# Design review: a minibinder for a Prescottella DUF7264 protein

The starting design is an 85-residue minibinder that meets its target, a DUF7264 domain-containing protein from Prescottella, with three strands and two helices.

Target sequence: MAEKMFGWQPTKRGMILSAGADFAQALRQKNSAGVFPEGTTARIDFVVDDEVIATWPATVEETEVSWLVQSTEADEIPDRAGYRLYISFPFDPPLDMLWFHGAVQRKQ

Starting design: GYVEAELIDLPDGKTYALNLWVYPEDGDENLYRNAGTTFKKSDSIDKTERLFSYVLIDMAIAYDLSQSEVDQVRKLMDETDKKVQ

Structure prediction before any mutation:
Amino acid sequence: MAEKMFGWQPTKRGMILSAGADFAQALRQKNSAGVFPEGTTARIDFVVDDEVIATWPATVEETEVSWLVQSTEADEIPDRAGYRLYISFPFDPPLDMLWFHGAVQRKQ
Amino acid sequence: GYVEAELIDLPDGKTYALNLWVYPEDGDENLYRNAGTTFKKSDSIDKTERLFSYVLIDMAIAYDLSQSEVDQVRKLMDETDKKVQ
């Protein structure tokens, strides 16, 4: 049996961006896990050389976290930028969790 | 897949750690996903239950849990609540 690890394991997932295309993505609650409490926020941070170069805030609704980012803004993210997708729950202090991380792969 | 949990009374005598492991449906136990949180023994029941609800939401989306896995996590969290009351 492999030794179990402790702590939160964020999910690694690549992100595709295409020249001239908007970035539209949604993450929806399914399987009746609950609703996002009022005050929940989410964001995507893009990182190059250990610096955050852009942050895209989400729209958060009861069962959905979504982004609609225009291509003029999305085109500014370089190929191979790292990204980190965070959720922040309304706790005291706020509870910040990293759900996804990965690298940008530009297509065309 | 299936979910396991472990409640640890940390050495400071003031803090619990709840650890959760989600194993894949195909049975390869080396490909598990792990989650966890800590909470103080002095935290109210309401505060602890809110924290657990957030962890379940985190796991459900980030790990893409099935309904069975959500139900298992919820059951284990309920059992934990009973142990710490």

The binder's strands lie along the target's N-terminal loop, from Lys4 to Gln9. Its first helix covers a largely aromatic surface that includes target Trp8, Phe36, Phe89, Phe91 and Trp99, and its second helix reaches the target loop from Asn31 to Ala33.

All structures and effects on binding here are computed, drawn from a model's assessment of the interface rather than from experiment. Each step mutates the template, meaning the best design so far. Residues belong to the binder unless marked as the target's.

## 1. Positions 34 and 35, third strand

Asn34→Thr/Ala35→Leu is predicted to impair binding severely. In the template, Asn34 hydrogen-bonds to the target backbone at Phe6, Gly7 and Gln9, while Ala35 rests against target Trp8. The variant cannot be placed reliably, so its contacts are unknown. Leucine may be too large beside the tryptophan, but this step cannot separate the two mutations, and neither is kept.

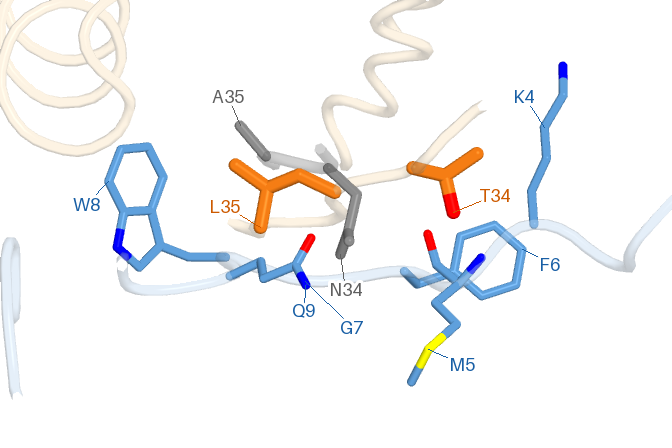
Asn34→Thr/Ala35→Leu laid onto the template's pose beside target Lys4 to Gln9, with old side chains gray, new ones orange and target residues blue. The close-ups each come from a single predicted structure, whose polar contacts are dashed; the text counts only contacts that most of the models share.

## 2. Position 51, first helix

With Leu51→Phe, the design is predicted to bind far more weakly. Leucine touches target Phe91, and phenylalanine reaches target Leu95 as well. Elsewhere, however, Trp21 and Tyr32 lose their hydrogen bonds to the backbone of target Met5, and Asn34 stops packing against that residue. The larger ring may shift the binder at the expense of the strands. Leucine stays.

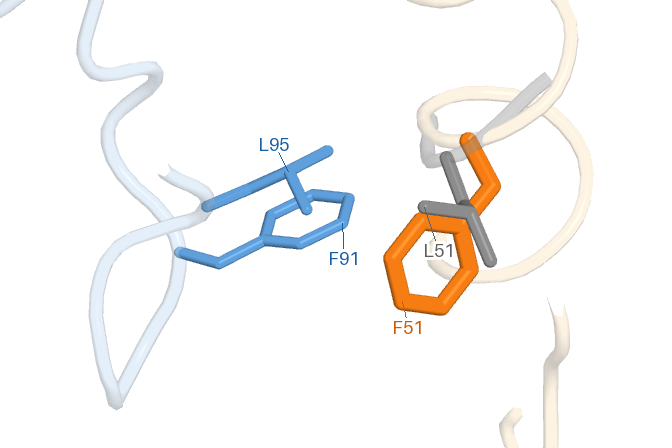
Leu51→Phe with target Phe91 and Leu95.

## 3. Position 9, first strand

Asp9→Pro is predicted to improve binding and enters the template. Neither residue makes a lasting contact with the target, so the contacts do not explain the gain. Proline restricts the backbone and removes a negative charge, either of which could act indirectly.

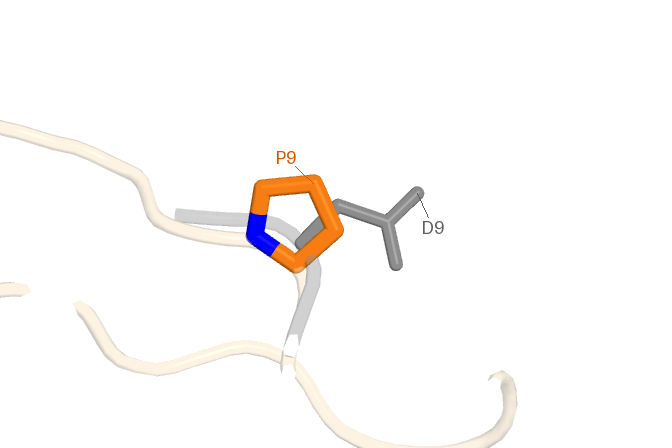
Asp9→Pro, with no target residue near enough to be drawn.

## 4. Positions 21 and 30, second strand and following loop

Trp21→Leu/Asn30→Met is predicted to destabilize the complex greatly and is dropped. Trp21 lies against target Lys4 and Phe6 and hydrogen-bonds to the backbone of target Met5, while Asn30 touches target Ala2. The variant has no dependable bound arrangement. Leucine lacks both the broad ring and the hydrogen-bond donor of tryptophan, a plausible cause, although the methionine may contribute.

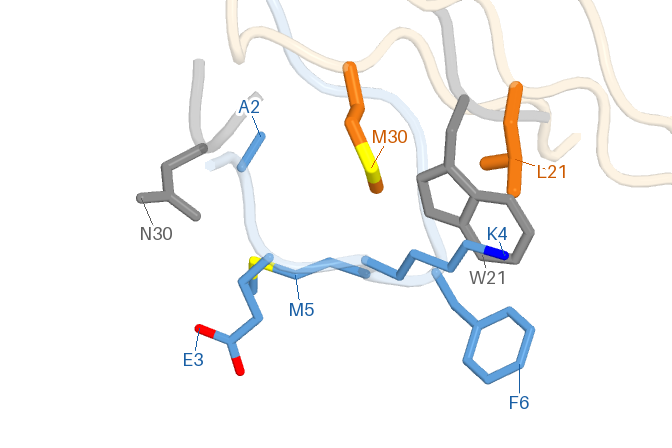
Trp21→Leu/Asn30→Met alongside target Ala2 to Phe6.

## 5. Position 61, first helix

Ile61→Leu is predicted to be very harmful. Ile61 nestles among target Leu27, Gln29, Phe36 and Trp99, and with leucine the binder's placement becomes uncertain. The two side chains are the same size and similarly hydrophobic, which suggests that this site depends on where the chain branches. The template keeps isoleucine.

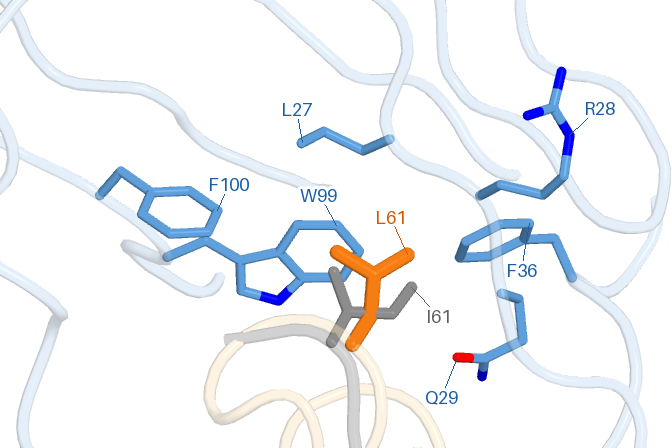
Ile61→Leu among target Leu27, Gln29, Phe36, Trp99 and their neighbors.

## 6. Position 51, first helix

Leu51→Lys is predicted to weaken binding sharply and is set aside. In this template Leu51 only grazes target Phe91 and Leu95, yet the lysine variant cannot be positioned with confidence. A charged group is probably a poor partner for those nonpolar residues, though such light contact hardly explains so large a loss.

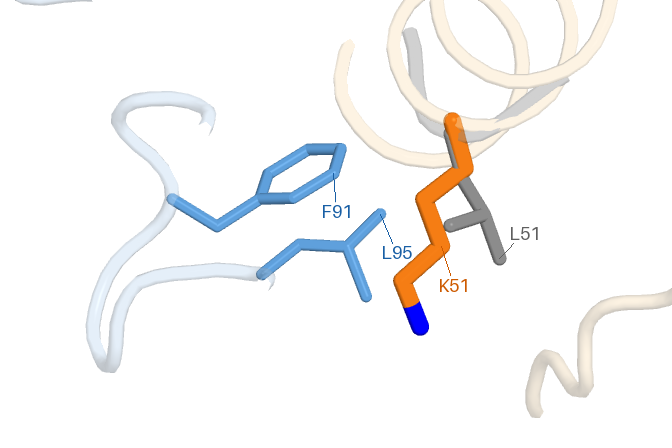
Leu51→Lys near target Phe91 and Leu95.

## 7. Positions 67 and 81, second helix

The Gln67→Glu/Asp81→Leu variant is predicted to bind more tightly, and both mutations are carried forward. Gln67 touches target Asn31 and hydrogen-bonds to target Ser32. Glu67 concentrates on that serine, lying against it and bonding to both its side chain and its backbone, as suits a carboxylate that can accept several hydrogen bonds. Position 81 has no persistent target contact before or after. Either mutation could nevertheless be responsible.

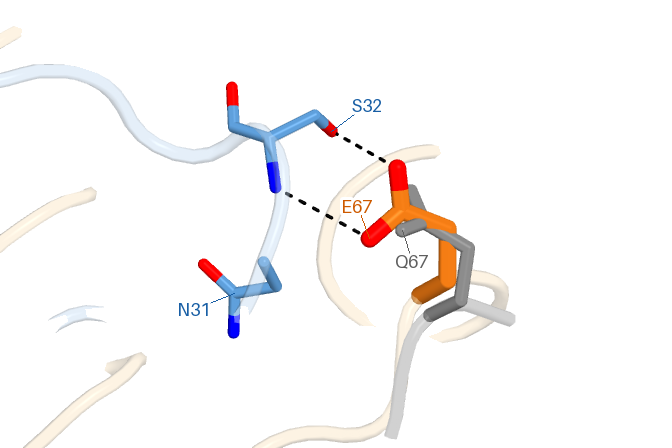
Gln67→Glu beside target Asn31 and Ser32.

## 8. Position 35, third strand

Ala35→Ile is predicted to impair binding heavily, so alanine remains. Isoleucine still meets target Trp8, while Ile8 gains contact with target Phe6 and Gly36 forms a backbone hydrogen bond with target Gly7. In exchange, Trp21 loses its hold on target Met5 and Phe6, and Asn34 no longer packs against that methionine. Extra bulk seems to change how the strands sit, which would also fit the leucine in step 1.

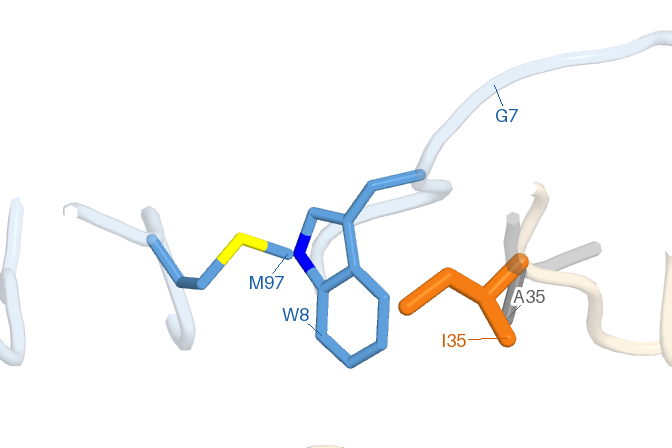
Ala35→Ile with target Gly7, Trp8 and Met97.

## 9. Positions 62 and 63, first helix

Ala62→Ser/Tyr63→Asp is predicted to be strongly destabilizing to the complex. Ala62 sits against target Trp8 and Trp99, and Tyr63 covers target Trp8 and Gln9 while bonding to the latter's backbone. No trustworthy pose emerges for the variant. Both mutations put more polar groups beside the tryptophans and probably cost hydrophobic packing, but their shares are unknown. The template is unchanged.

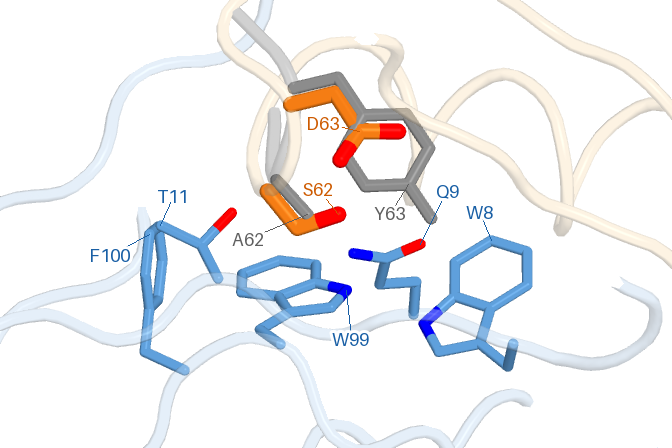
Ala62→Ser/Tyr63→Asp with target Trp8, Gln9, Thr11, Trp99 and Phe100.

## 10. Position 74, second helix

Weaker binding is predicted for Arg74→Lys, which is not adopted. Lysine keeps the hydrogen bond to the backbone of target Ser32, and Ile57 and Ile61 gain some packing. However, Glu67 loses its own bond to that backbone, and Leu65 its bond to target Asn31. Arginine's longer reach and broader head may help the neighboring residues align with this loop.

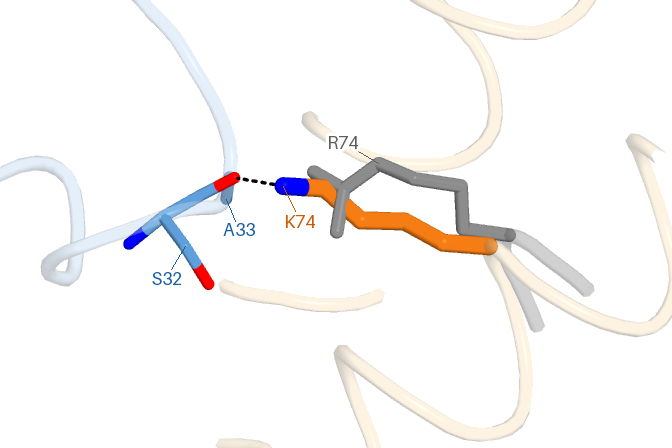
Arg74→Lys next to target Ser32 and Ala33.

## 11. Position 51, first helix

Leu51→Ala is predicted to do serious harm to binding and is discarded. Leucine here contacts target Phe91 and Leu95, which a methyl group would struggle to reach, and the variant's pose is unresolved. Together with the phenylalanine and lysine results, this suggests a need for a nonpolar side chain of medium size.

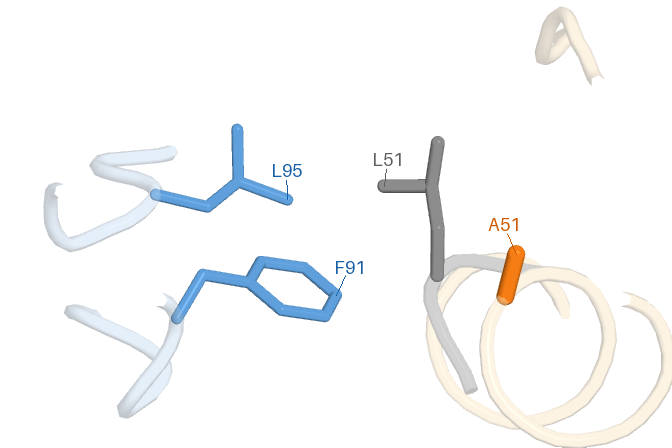
Leu51→Ala facing target Phe91 and Leu95.

## 12. Position 67, second helix

Glu67→Met is predicted to impair binding. Methionine gives up the hydrogen bonds to target Ser32 and leans on target Asn31 instead, while Asn34 gains a bond to the backbone of target Phe6. The lost serine bonds are the most visible change, but one substitution cannot establish them as the cause. Glutamate is retained.

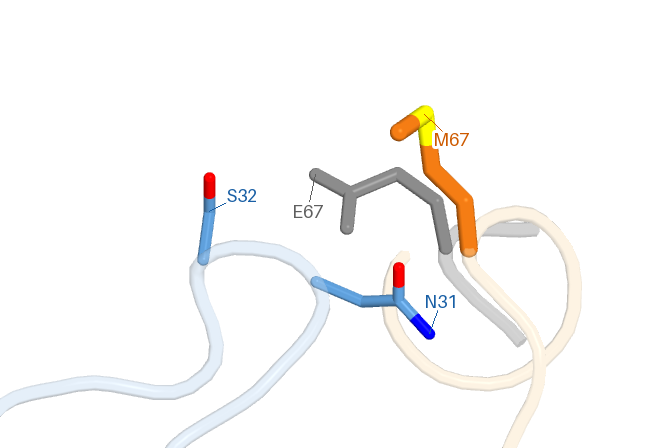
Glu67→Met with target Asn31 and Ser32.

## 13. Position 58, first helix

Asp58→Ser is predicted to stabilize the complex, and this variant becomes the template. Like aspartate, serine touches target Trp8, Met97 and Trp99 and hydrogen-bonds to the last. Its likely advantage is making that bond without burying a charge among nonpolar side chains. Elsewhere, Ile8 picks up target Phe6 as Trp21 releases it, Gly36 pairs with the backbone of target Gly7, and Tyr54 gains packing against target Pro90.

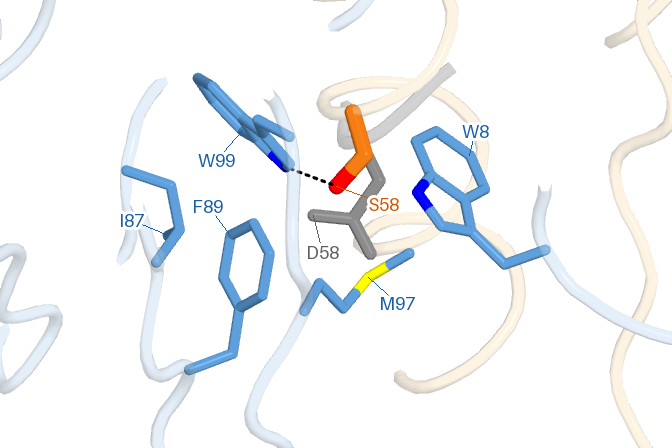
Asp58→Ser among target Trp8, Ile87, Phe89, Met97 and Trp99.

## 14. Position 34, third strand

Asn34→Leu is predicted to be harmless but no help, so the template stands. Leucine cannot make asparagine's side-chain hydrogen bonds and instead lies along target Met5, Phe6 and Gly7, while Ile8 loses contact with that phenylalanine. The main-chain bonds to target Gln9 survive, and packing apparently compensates for those lost. This tolerance, with step 8, points toward Ala35→Leu as the trouble in step 1, although threonine is untested alone.

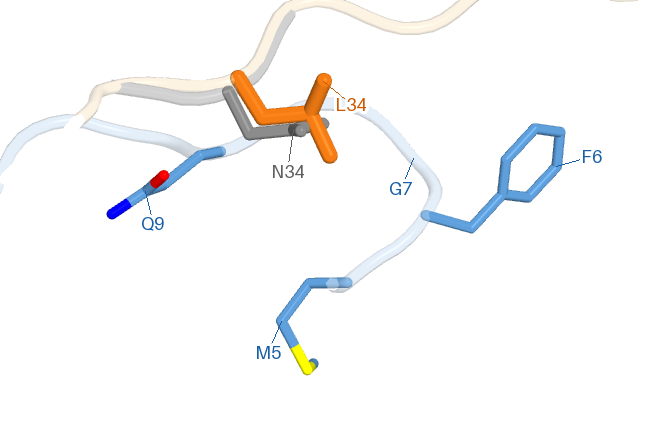
Asn34→Leu along target Met5, Phe6, Gly7 and Gln9.

## 15. Position 50, first helix

Arg50→Glu leaves predicted binding about the same and is not taken up. Glutamate still touches target Phe91, but the hydrogen bonds from positions 50 and 54 to the backbone of target Pro90 disappear. Meanwhile, Lys47 gains one to the backbone of target Asp92. Tolerance of a full charge reversal suggests that the charge at position 50 matters little.

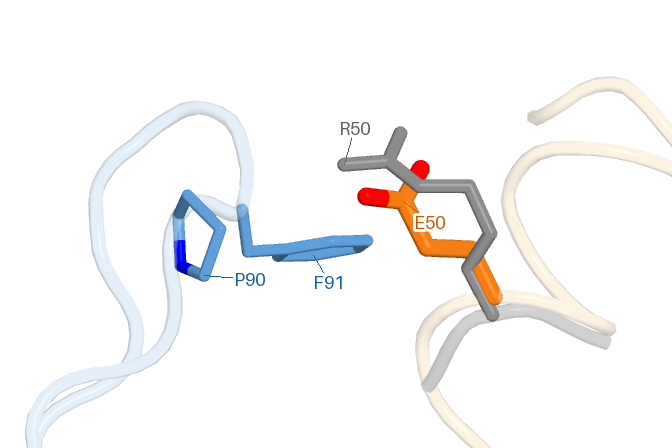
Arg50→Glu beside target Pro90 and Phe91.

## 16. Position 58, first helix

With Ser58→Trp, binding is predicted to be much weaker. Tryptophan contacts the same target residues, Trp8, Met97 and Trp99, but makes no hydrogen bond to the last. Its surroundings also rearrange: Ala35 leaves target Trp8 as Gly36 and Thr37 engage it, and Ile57 leaves target Trp99. The site appears to suit a small, neutral hydrogen-bonding group, and serine stays.

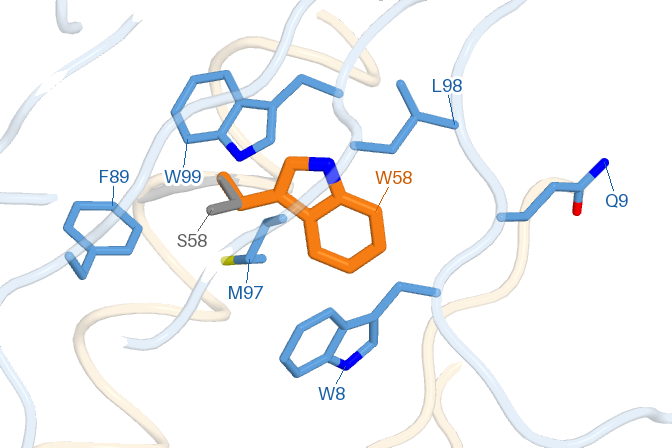
Ser58→Trp with target Trp8, Phe89, Met97, Trp99 and nearby residues.

## 17. Position 67, second helix

Glu67→Ile is predicted to have little effect on binding, and the template keeps glutamate. Like methionine, isoleucine trades the bonds to target Ser32 for contact with target Asn31, so those bonds appear dispensable. Ile61 also gains contact with target Leu27, but the contacts at position 67 do not explain why isoleucine fares better than methionine.

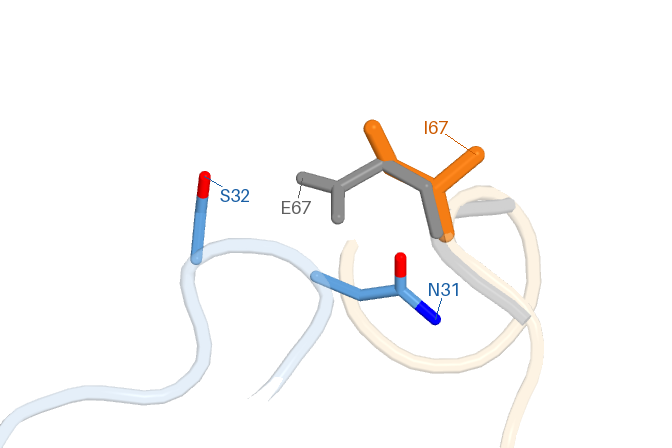
Glu67→Ile near target Asn31 and Ser32.

## 18. Positions 36 and 51, third strand and first helix

Gly36→Ala/Leu51→Pro is predicted to destabilize the complex severely, and neither mutation is kept. Alanine touches target Gly7 but loses glycine's backbone hydrogen bond to it. Proline makes no stable target contact, and Lys47 and Arg50 also come away from target Phe91. Proline may well distort the helix at an already sensitive position, though the alanine could add to the damage.

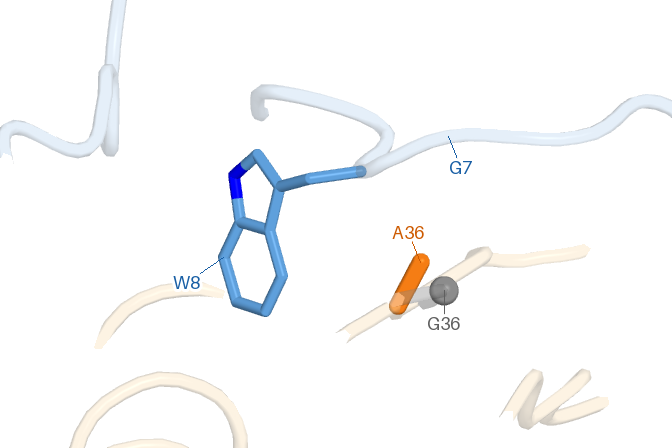
Gly36→Ala beside target Gly7 and Trp8.

## The final design and what the target favors

The best design is the template from step 13, carrying Asp9→Pro/Asp58→Ser/Gln67→Glu/Asp81→Leu. It is predicted to bind far more tightly than the starting design, and its interface is modelled with confidence.

Final design: GYVEAELIPLPDGKTYALNLWVYPEDGDENLYRNAGTTFKKSDSIDKTERLFSYVLISMAIAYDLSESEVDQVRKLMDETLKKVQ

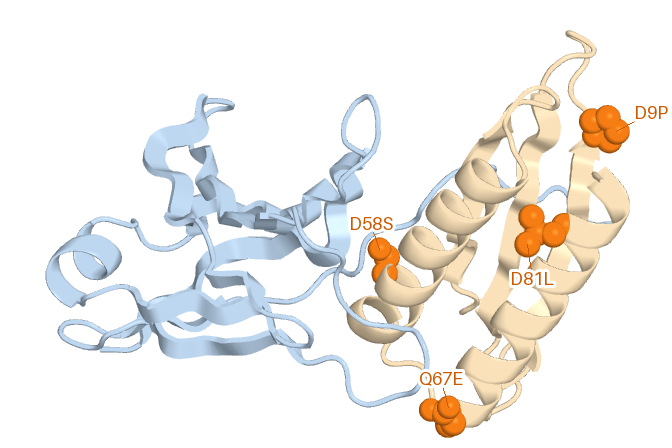
The final complex, with the target pale blue, the binder pale orange and the side chains that differ from the start as orange spheres.

The predictions favor a closely fitted first helix over the target's aromatic surface. The clearest preferences are leucine at 51, isoleucine over leucine at 61, and a small, uncharged hydrogen-bonding residue at 58, facing target Trp99. Ala62 and Tyr63 are worth keeping, although they were tested only together. Tyr54 and Ile57 make broad contacts but were never varied.

Along the target's N-terminal loop, the predictions favor alanine at 35 and, on the weaker evidence of paired mutations, tryptophan at 21 and glycine at 36. Position 34 accepts asparagine or leucine, both preserving the main-chain bonds to target Gln9. Near target Ser32, arginine is preferred to lysine at 74, and glutamate or isoleucine to methionine at 67. Position 50 tolerates either charge, and proline at 9 is predicted to help without touching the target.

The changes the predictions most disfavor are added bulk at 35 or 58, a larger, smaller or charged residue at 51, and even a conservative change of shape at 61.